Side-chain choices in a minibinder against Cas2

The starting design is a 76-residue minibinder that lays a helix and a strand against Cas2, a CRISPR-associated endoribonuclease from Gammaproteobacteria.

Target sequence: MNNHTPLLLCYDIRDPKRLQRVHNCVKKVGLALQYSVFYLEMSNADVTQLLNKLSTIIDASRDDIRTYAISRFEDITLLGASLLADGIQMFTHGEPILKKSS

Starting design: SRIIRLLFQAPVGATLREAREAIERGARRLPPDDAAIARRHMPQILIVLRLYLRRLAETLPPDVEFDFEVVITLPN

Backbone model:
């Protein structure tokens, strides 16, 4: 069993090139909730390695990275536009897994 | 319109890594152009899958496996 802490990782990067580099790095290991907001499920050691890598990318005098511990992914409220783009449907055993809620 | 059918299996207790791997295994069975399209939607598919599996986990053991189908409809 992996020991891991659910986290949100959020960033505000002032330079477009650094922003793209940070985004490309985090998208490999996280679930994008927004462009600069990711859900992570990893060990404390893996989080430390990720943050160390990001620290080599950012300008510490201008940029901001934050993590927030959360209890569970399902405690996140997602409100607004449809989670799936038009034209995408998901099913299990022939039944849709999302009823329209919007 | 053109339809892509992405098929995969995942247990109720799948971690984020395991869920992503399951979707990726399904995508590898598609023709390369279709797999690329499916991968573009990976974040949205993962969010929906995580929400659904977490609801199932309220009542089902983590080792119960479910079959999933993602249908992507494209304009011609």

All structures and binding effects described here are computed rather than measured. Target residues are labelled as such, and all others belong to the binder.

The binder's second helix rests Ile45, Ile47, Val48 and Leu51 on a hydrophobic surface that includes target Leu31, Phe73, Leu84 and Met90, while Arg50 forms a salt bridge with target Glu41. The second strand runs alongside target residues 87 to 93, held by backbone hydrogen bonds. Each step makes one or more swaps in the parent, the best design so far.

Step 1. Changing valine 48 to leucine is expected to strengthen the complex greatly. This second-helix position keeps its contacts with target Leu84, Met90, Ile97 and Leu98, and trades target Leu83 for target Leu31. Nearby, Gln44 gains a hydrogen bond to the backbone of target Ala32. Leucine is one carbon longer and probably fills this hydrophobic pocket better. The variant becomes the parent.

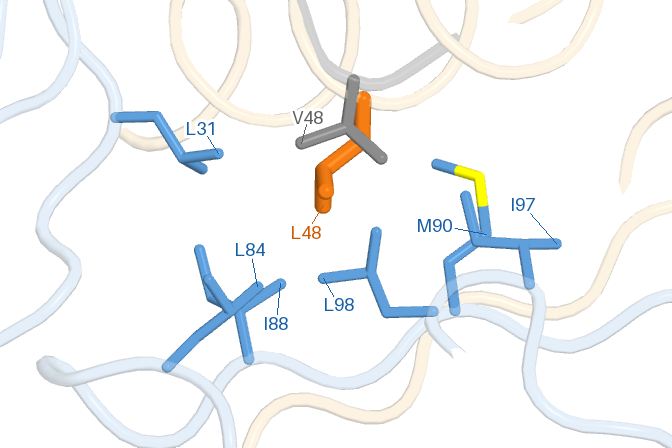
Valine 48 (gray) to leucine (orange), with the old binder laid onto the new pose and target Leu31, Leu84, Ile88, Met90, Ile97 and Leu98 in blue. Only one of the repeated predictions is pictured each time, with dashes for its possible hydrogen bonds; the text counts only contacts that most of the models share.

Step 2. For valine 64 to threonine, predicted binding moves in no clear direction. Neither side chain makes a lasting target contact from this loop, which may be why the added hydroxyl matters little. Leu48 picks up target Ile88 without evident benefit, and the parent stays.

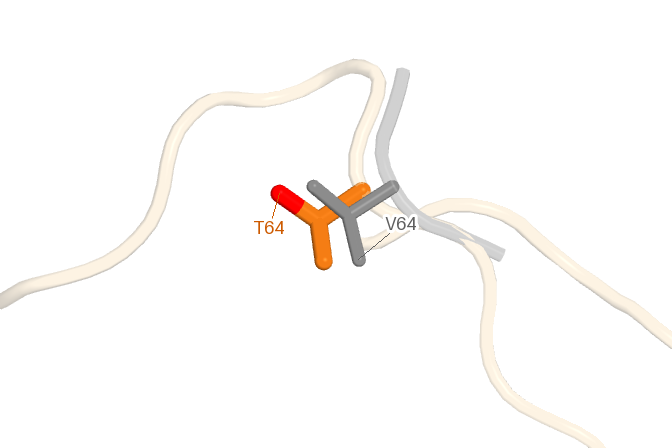
Valine 64 to threonine, with no target residue close enough to draw.

Step 3. The variant with leucine 51 to valine and arginine 54 to tyrosine is predicted to engage the target less strongly than the parent does. On the second helix, Val51 still meets target Tyr39 and Phe73, but Tyr54 gives up the salt bridge to target Glu41 and finds no steady partner. The lost charge pair is a plausible cause, although the smaller valine may contribute. Neither swap is kept.

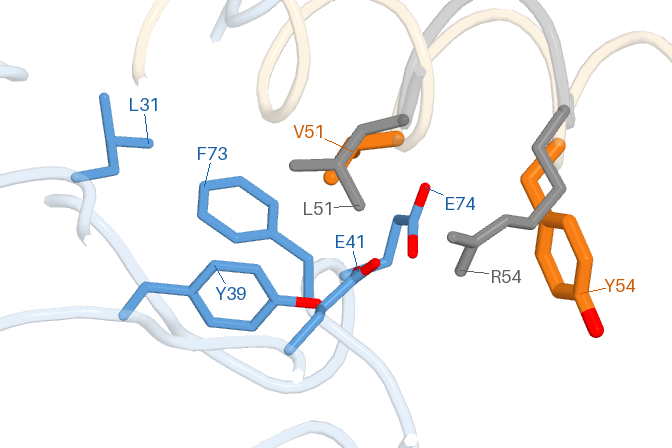
Leucine 51 to valine and arginine 54 to tyrosine, with target Tyr39, Glu41, Phe73 and Glu74.

Step 4. The computed outcome of leucine 48 to tyrosine with arginine 54 to tryptophan is a greatly destabilized complex. The pose shifts, and Tyr48 loses target Leu31 and Ile97. Trp54 lies against target Arg72, Phe73 and Glu74 but cannot form the salt bridge to target Glu41. A bulky ring with a polar tip may fit the leucine's pocket poorly, though the two effects cannot be separated. The parent stays.

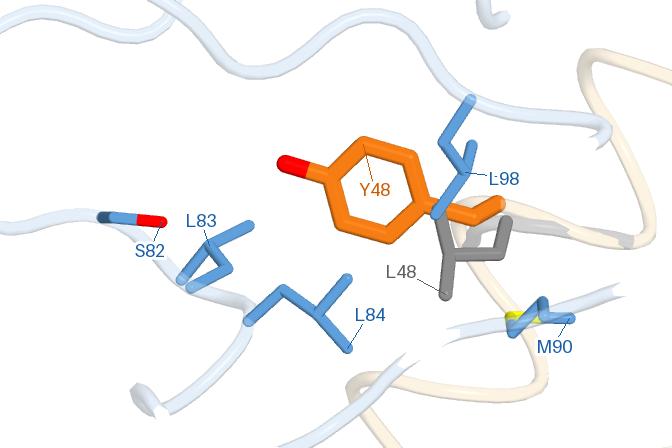
Leucine 48 to tyrosine, old binder overlaid on the new pose, with target Leu83, Leu84, Met90 and Leu98.

Step 5. Changing isoleucine 72 to threonine is predicted to reduce affinity. Both residues only graze the target near its Gly87. However, the neighboring Thr73 loses its backbone hydrogen bond to that glycine, and Leu48 loses target Leu84. Isoleucine may help indirectly by holding the end of the second strand in place, and it is retained.

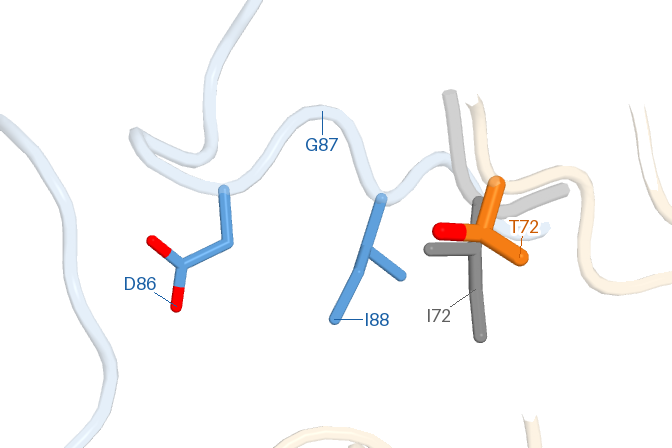
Isoleucine 72 to threonine, with target Asp86, Gly87 and Ile88.

Step 6. Together, arginine 40 to glutamate, glutamine 44 to alanine, phenylalanine 66 to aspartate and phenylalanine 68 to tyrosine are expected to strengthen the complex. On the second strand, Phe66 only brushes target Thr92 and His93, whereas Asp66 hydrogen-bonds to both. Tyr68 keeps target Thr92 but loses target Met90 and Ile97. On the helix, position 40 has no steady partner either way, and Ala44 gives up the bond to target Ala32. The new polar contacts may outweigh these losses, but no swap can take sole credit. All four enter the parent.

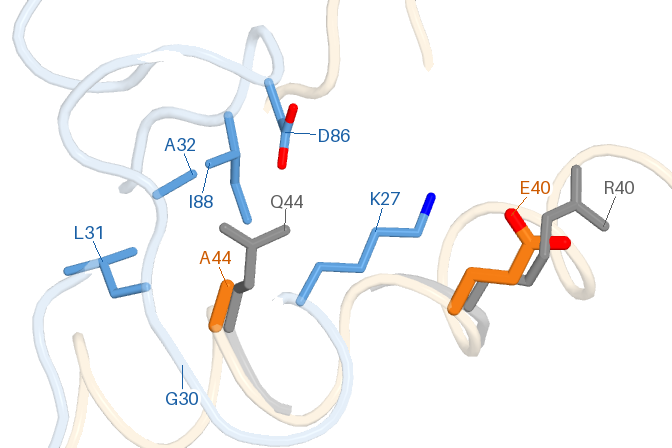
Glutamine 44 to alanine and arginine 40 to glutamate, with target Lys27, Leu31, Ala32 and Ile88.

Step 7. For phenylalanine 8 to glycine, predicted binding moves sharply downward. Phe8, on the first strand, has only a glancing contact with target Met90, and glycine has none. Elsewhere, Ile45 loses target Met90 and Val70 loses target Ile88. The ring probably supports the binder's own fold, where glycine would leave a cavity and a more flexible strand. The swap is dropped.

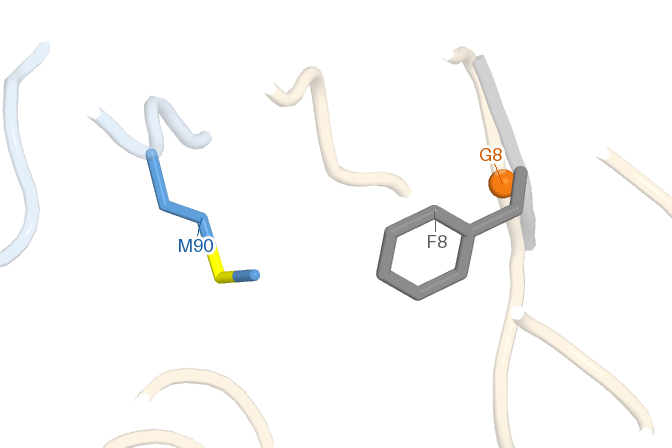
Phenylalanine 8 to glycine, with target Met90.

Step 8. The variant with histidine 41 to asparagine, isoleucine 47 to leucine, tyrosine 52 to phenylalanine and aspartate 67 to glutamate is modelled as engaging the target far less strongly than the parent. Positions 41, 52 and 67 keep their partners, but on the second helix Leu47 loses target Gly30 and Tyr39, and the pose shifts. The altered branching at 47 is one suspect, though it is not tested alone. None of these swaps is kept.

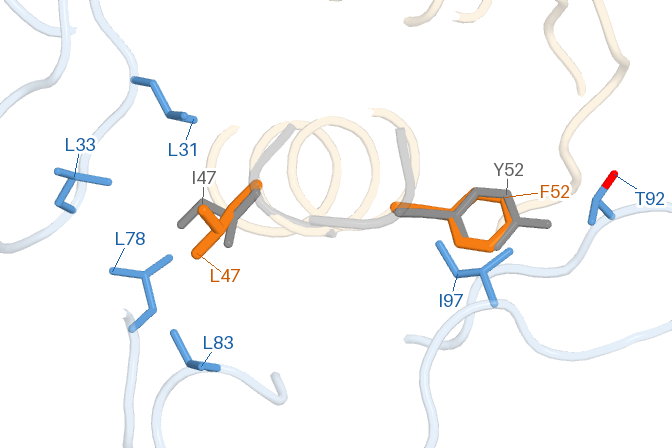
Isoleucine 47 to leucine and tyrosine 52 to phenylalanine, old binder overlaid on the new pose, with target Leu31, Leu33, Thr92 and Ile97.

Step 9. The predicted outcome of alanine 44 to methionine with leucine 51 to phenylalanine is a much less stable complex. Met44 reaches target Leu83 and Ile88, while Phe51 keeps target Phe73 but leaves target Tyr39 for target Glu74 and Leu78. Pro43, Ile45 and Ile47 all lose contacts, suggesting that the added bulk unseats the helix. The parent stays.

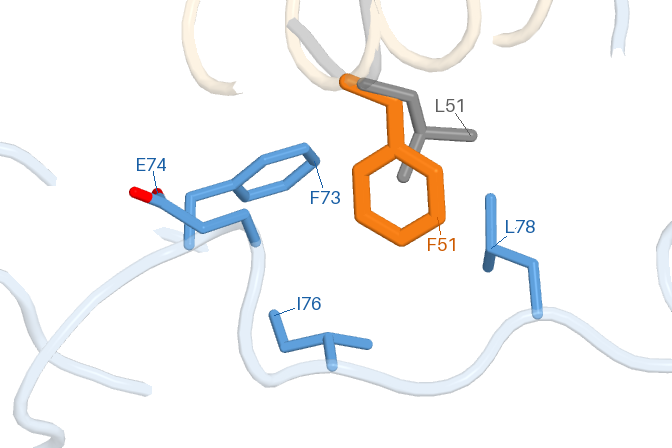
Leucine 51 to phenylalanine, old binder overlaid on the new pose, with target Phe73, Glu74, Ile76 and Leu78.

Step 10. Incorporating proline 11 to arginine and proline 43 to alanine is predicted to boost affinity. Position 11, on the first strand, remains without a steady target contact. Ala43 meets target Lys28 and Val29 as the proline does, and Ala44 now settles against target Leu31. Proline restricts the backbone and lacks an amide hydrogen, so replacing it may ease the helix, the strand or both. Both swaps are carried forward.

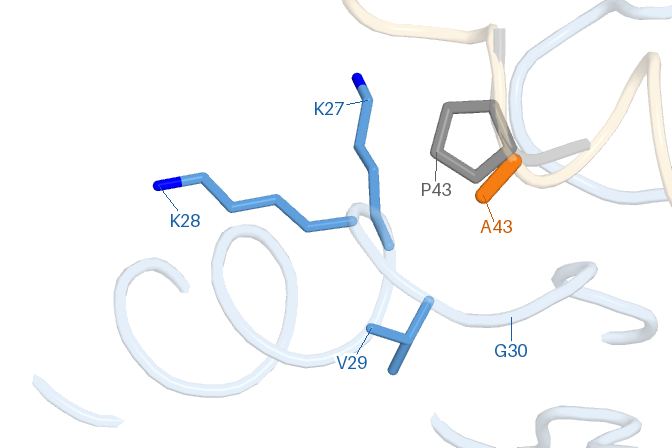
Proline 43 to alanine, with target Lys27, Lys28, Val29 and Gly30.

Step 11. Changing leucine 51 to isoleucine is expected to leave the complex essentially unchanged. Either isomer lies against target Tyr39 and Phe73, so this aromatic patch seems to accept an aliphatic side chain of this size with either branching. The parent keeps leucine.

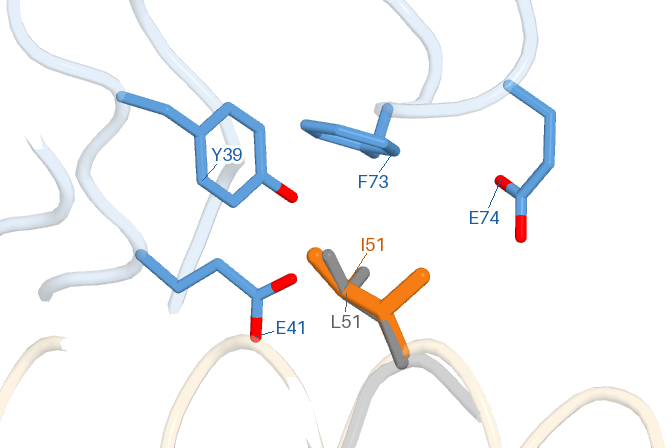
Leucine 51 to isoleucine, with target Tyr39, Glu41, Phe73 and Glu74.

Step 12. For glutamate 69 to glutamine, the predicted direction of binding is steeply downward. The pose shifts, and the backbone hydrogen bond with target Phe91 passes from position 69 to Val71, as though the strand slips out of register. Asp66 loses its bond to target Thr92, and Ile45 and Leu49 leave target Met90. The contacts do not explain why removing this charge moves the strand. Glutamate stays.

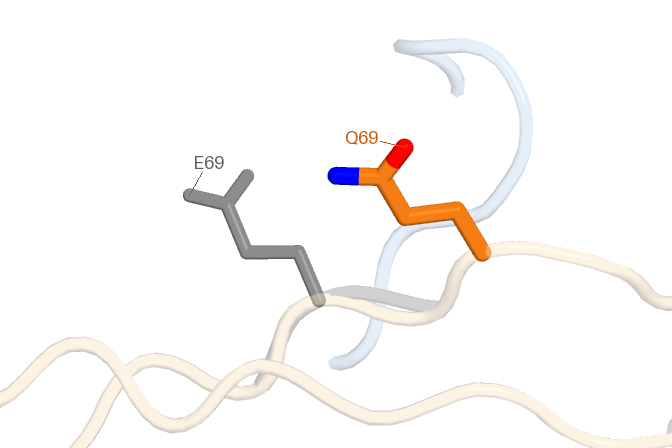
Glutamate 69 to glutamine, old binder overlaid on the new pose, with no target residue near enough to draw.

Step 13. The leucine 49 to arginine variant is computed to hold the target less strongly than the parent does. From the second helix, leucine presses against target Met90, which arginine merely skims. Asp66 also loses its bond to target Thr92. A charged group probably suits this nonpolar spot poorly, and a new salt bridge from Glu40 to target Lys27 does not compensate. The swap is dropped.

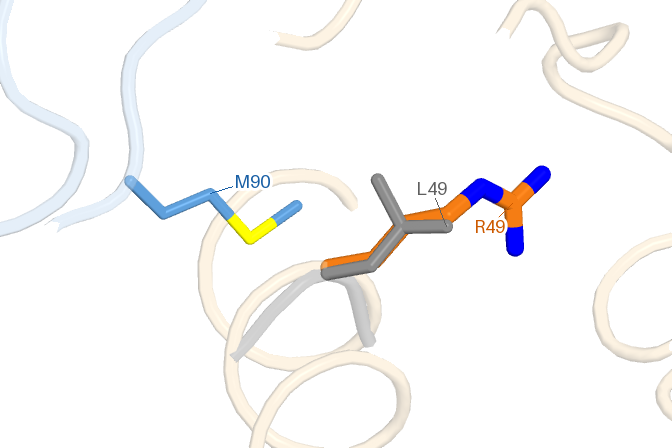
Leucine 49 to arginine, with target Met90.

Step 14. The modelled outcome of valine 71 to leucine is a complex about as stable as before. Both residues touch target Phe91 and pair with target Gln89 through the backbone, a bond that needs no particular side chain. That may explain the tolerance at this strand position. The parent keeps valine.

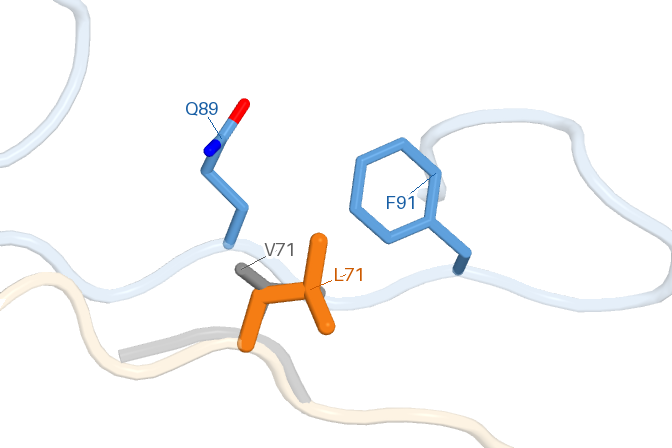
Valine 71 to leucine, with target Gln89 and Phe91.

Step 15. Incorporating glutamate 40 to glutamine and leucine 49 to alanine is predicted to reduce affinity greatly. Position 40 only grazes target Lys27 in either form. Ala49 still touches target Met90, but Ile45 no longer does, and Ala43 and Val70 also lose contacts. Alanine may be too small to support this hydrophobic cluster, although the lost charge at 40 could matter too. The parent stays.

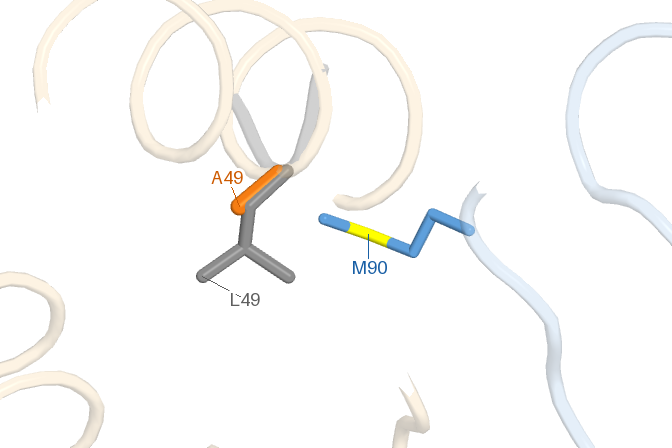
Leucine 49 to alanine, with target Met90.

Step 16. Arginine 50 to alanine, together with aspartate 66 to arginine, is expected to weaken the complex greatly. Ala50 forfeits the helix residue's salt bridge to target Glu41, and Arg66 loses the hydrogen bonds to target Thr92 and His93. Each swap removes a polar anchor, so either or both may be responsible. Neither is kept.

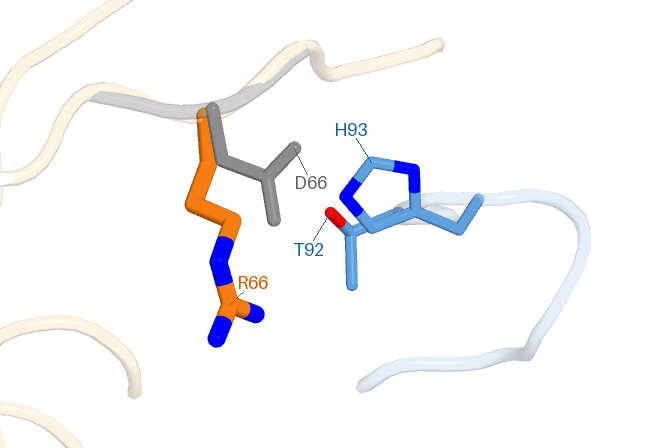
Aspartate 66 to arginine, old binder overlaid on the new pose, with target Thr92 and His93.

The best design overall is the parent formed in step 10, which differs from the start by Arg11, Glu40, Ala43, Ala44, Leu48, Asp66 and Tyr68. It is predicted to bind far better than the starting design, and its interface is modelled with confidence.

Final design: SRIIRLLFQARVGATLREAREAIERGARRLPPDDAAIAREHMAAILILLRLYLRRLAETLPPDVEDDYEVVITLPN

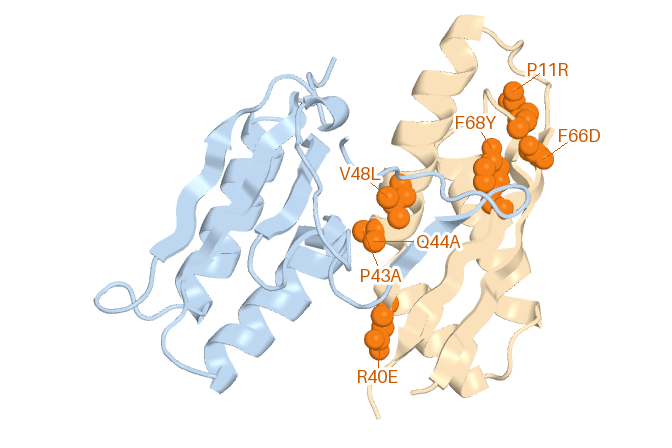
The final complex, with the target pale blue, the binder pale orange and the side chains that differ from the start as orange spheres.

Against this target, the predictions favor a helix of medium-sized aliphatic side chains. Leu48, the one gain traced to a single swap, meets target Leu31, Leu84 and Met90. Ile45 and Leu49 also cover target Met90, Ile47 meets target Leu31 and Tyr39, and position 51 accepts leucine or isoleucine. Alanine serves at 43 and 44, though each arrives with other swaps.

Around this core, the favored design has arginines at 50 and 54 for target Glu41, another at 55 for target Glu74, and a short hydrogen-bond acceptor at 66 for target Thr92 and His93. Its second strand pairs with the target backbone through Glu69, Thr73 and either valine or leucine at 71.

The predictions argue against glycine at 8, arginine at 49, glutamine at 69 and threonine at 72, so even side chains with little target contact deserve care. With less certainty, because the swaps come in groups, they also disfavor extra bulk at 44, aromatic rings at 48 or 51, leucine at 47, alanine at 49, and removal of the polar anchors at 50, 54 and 66.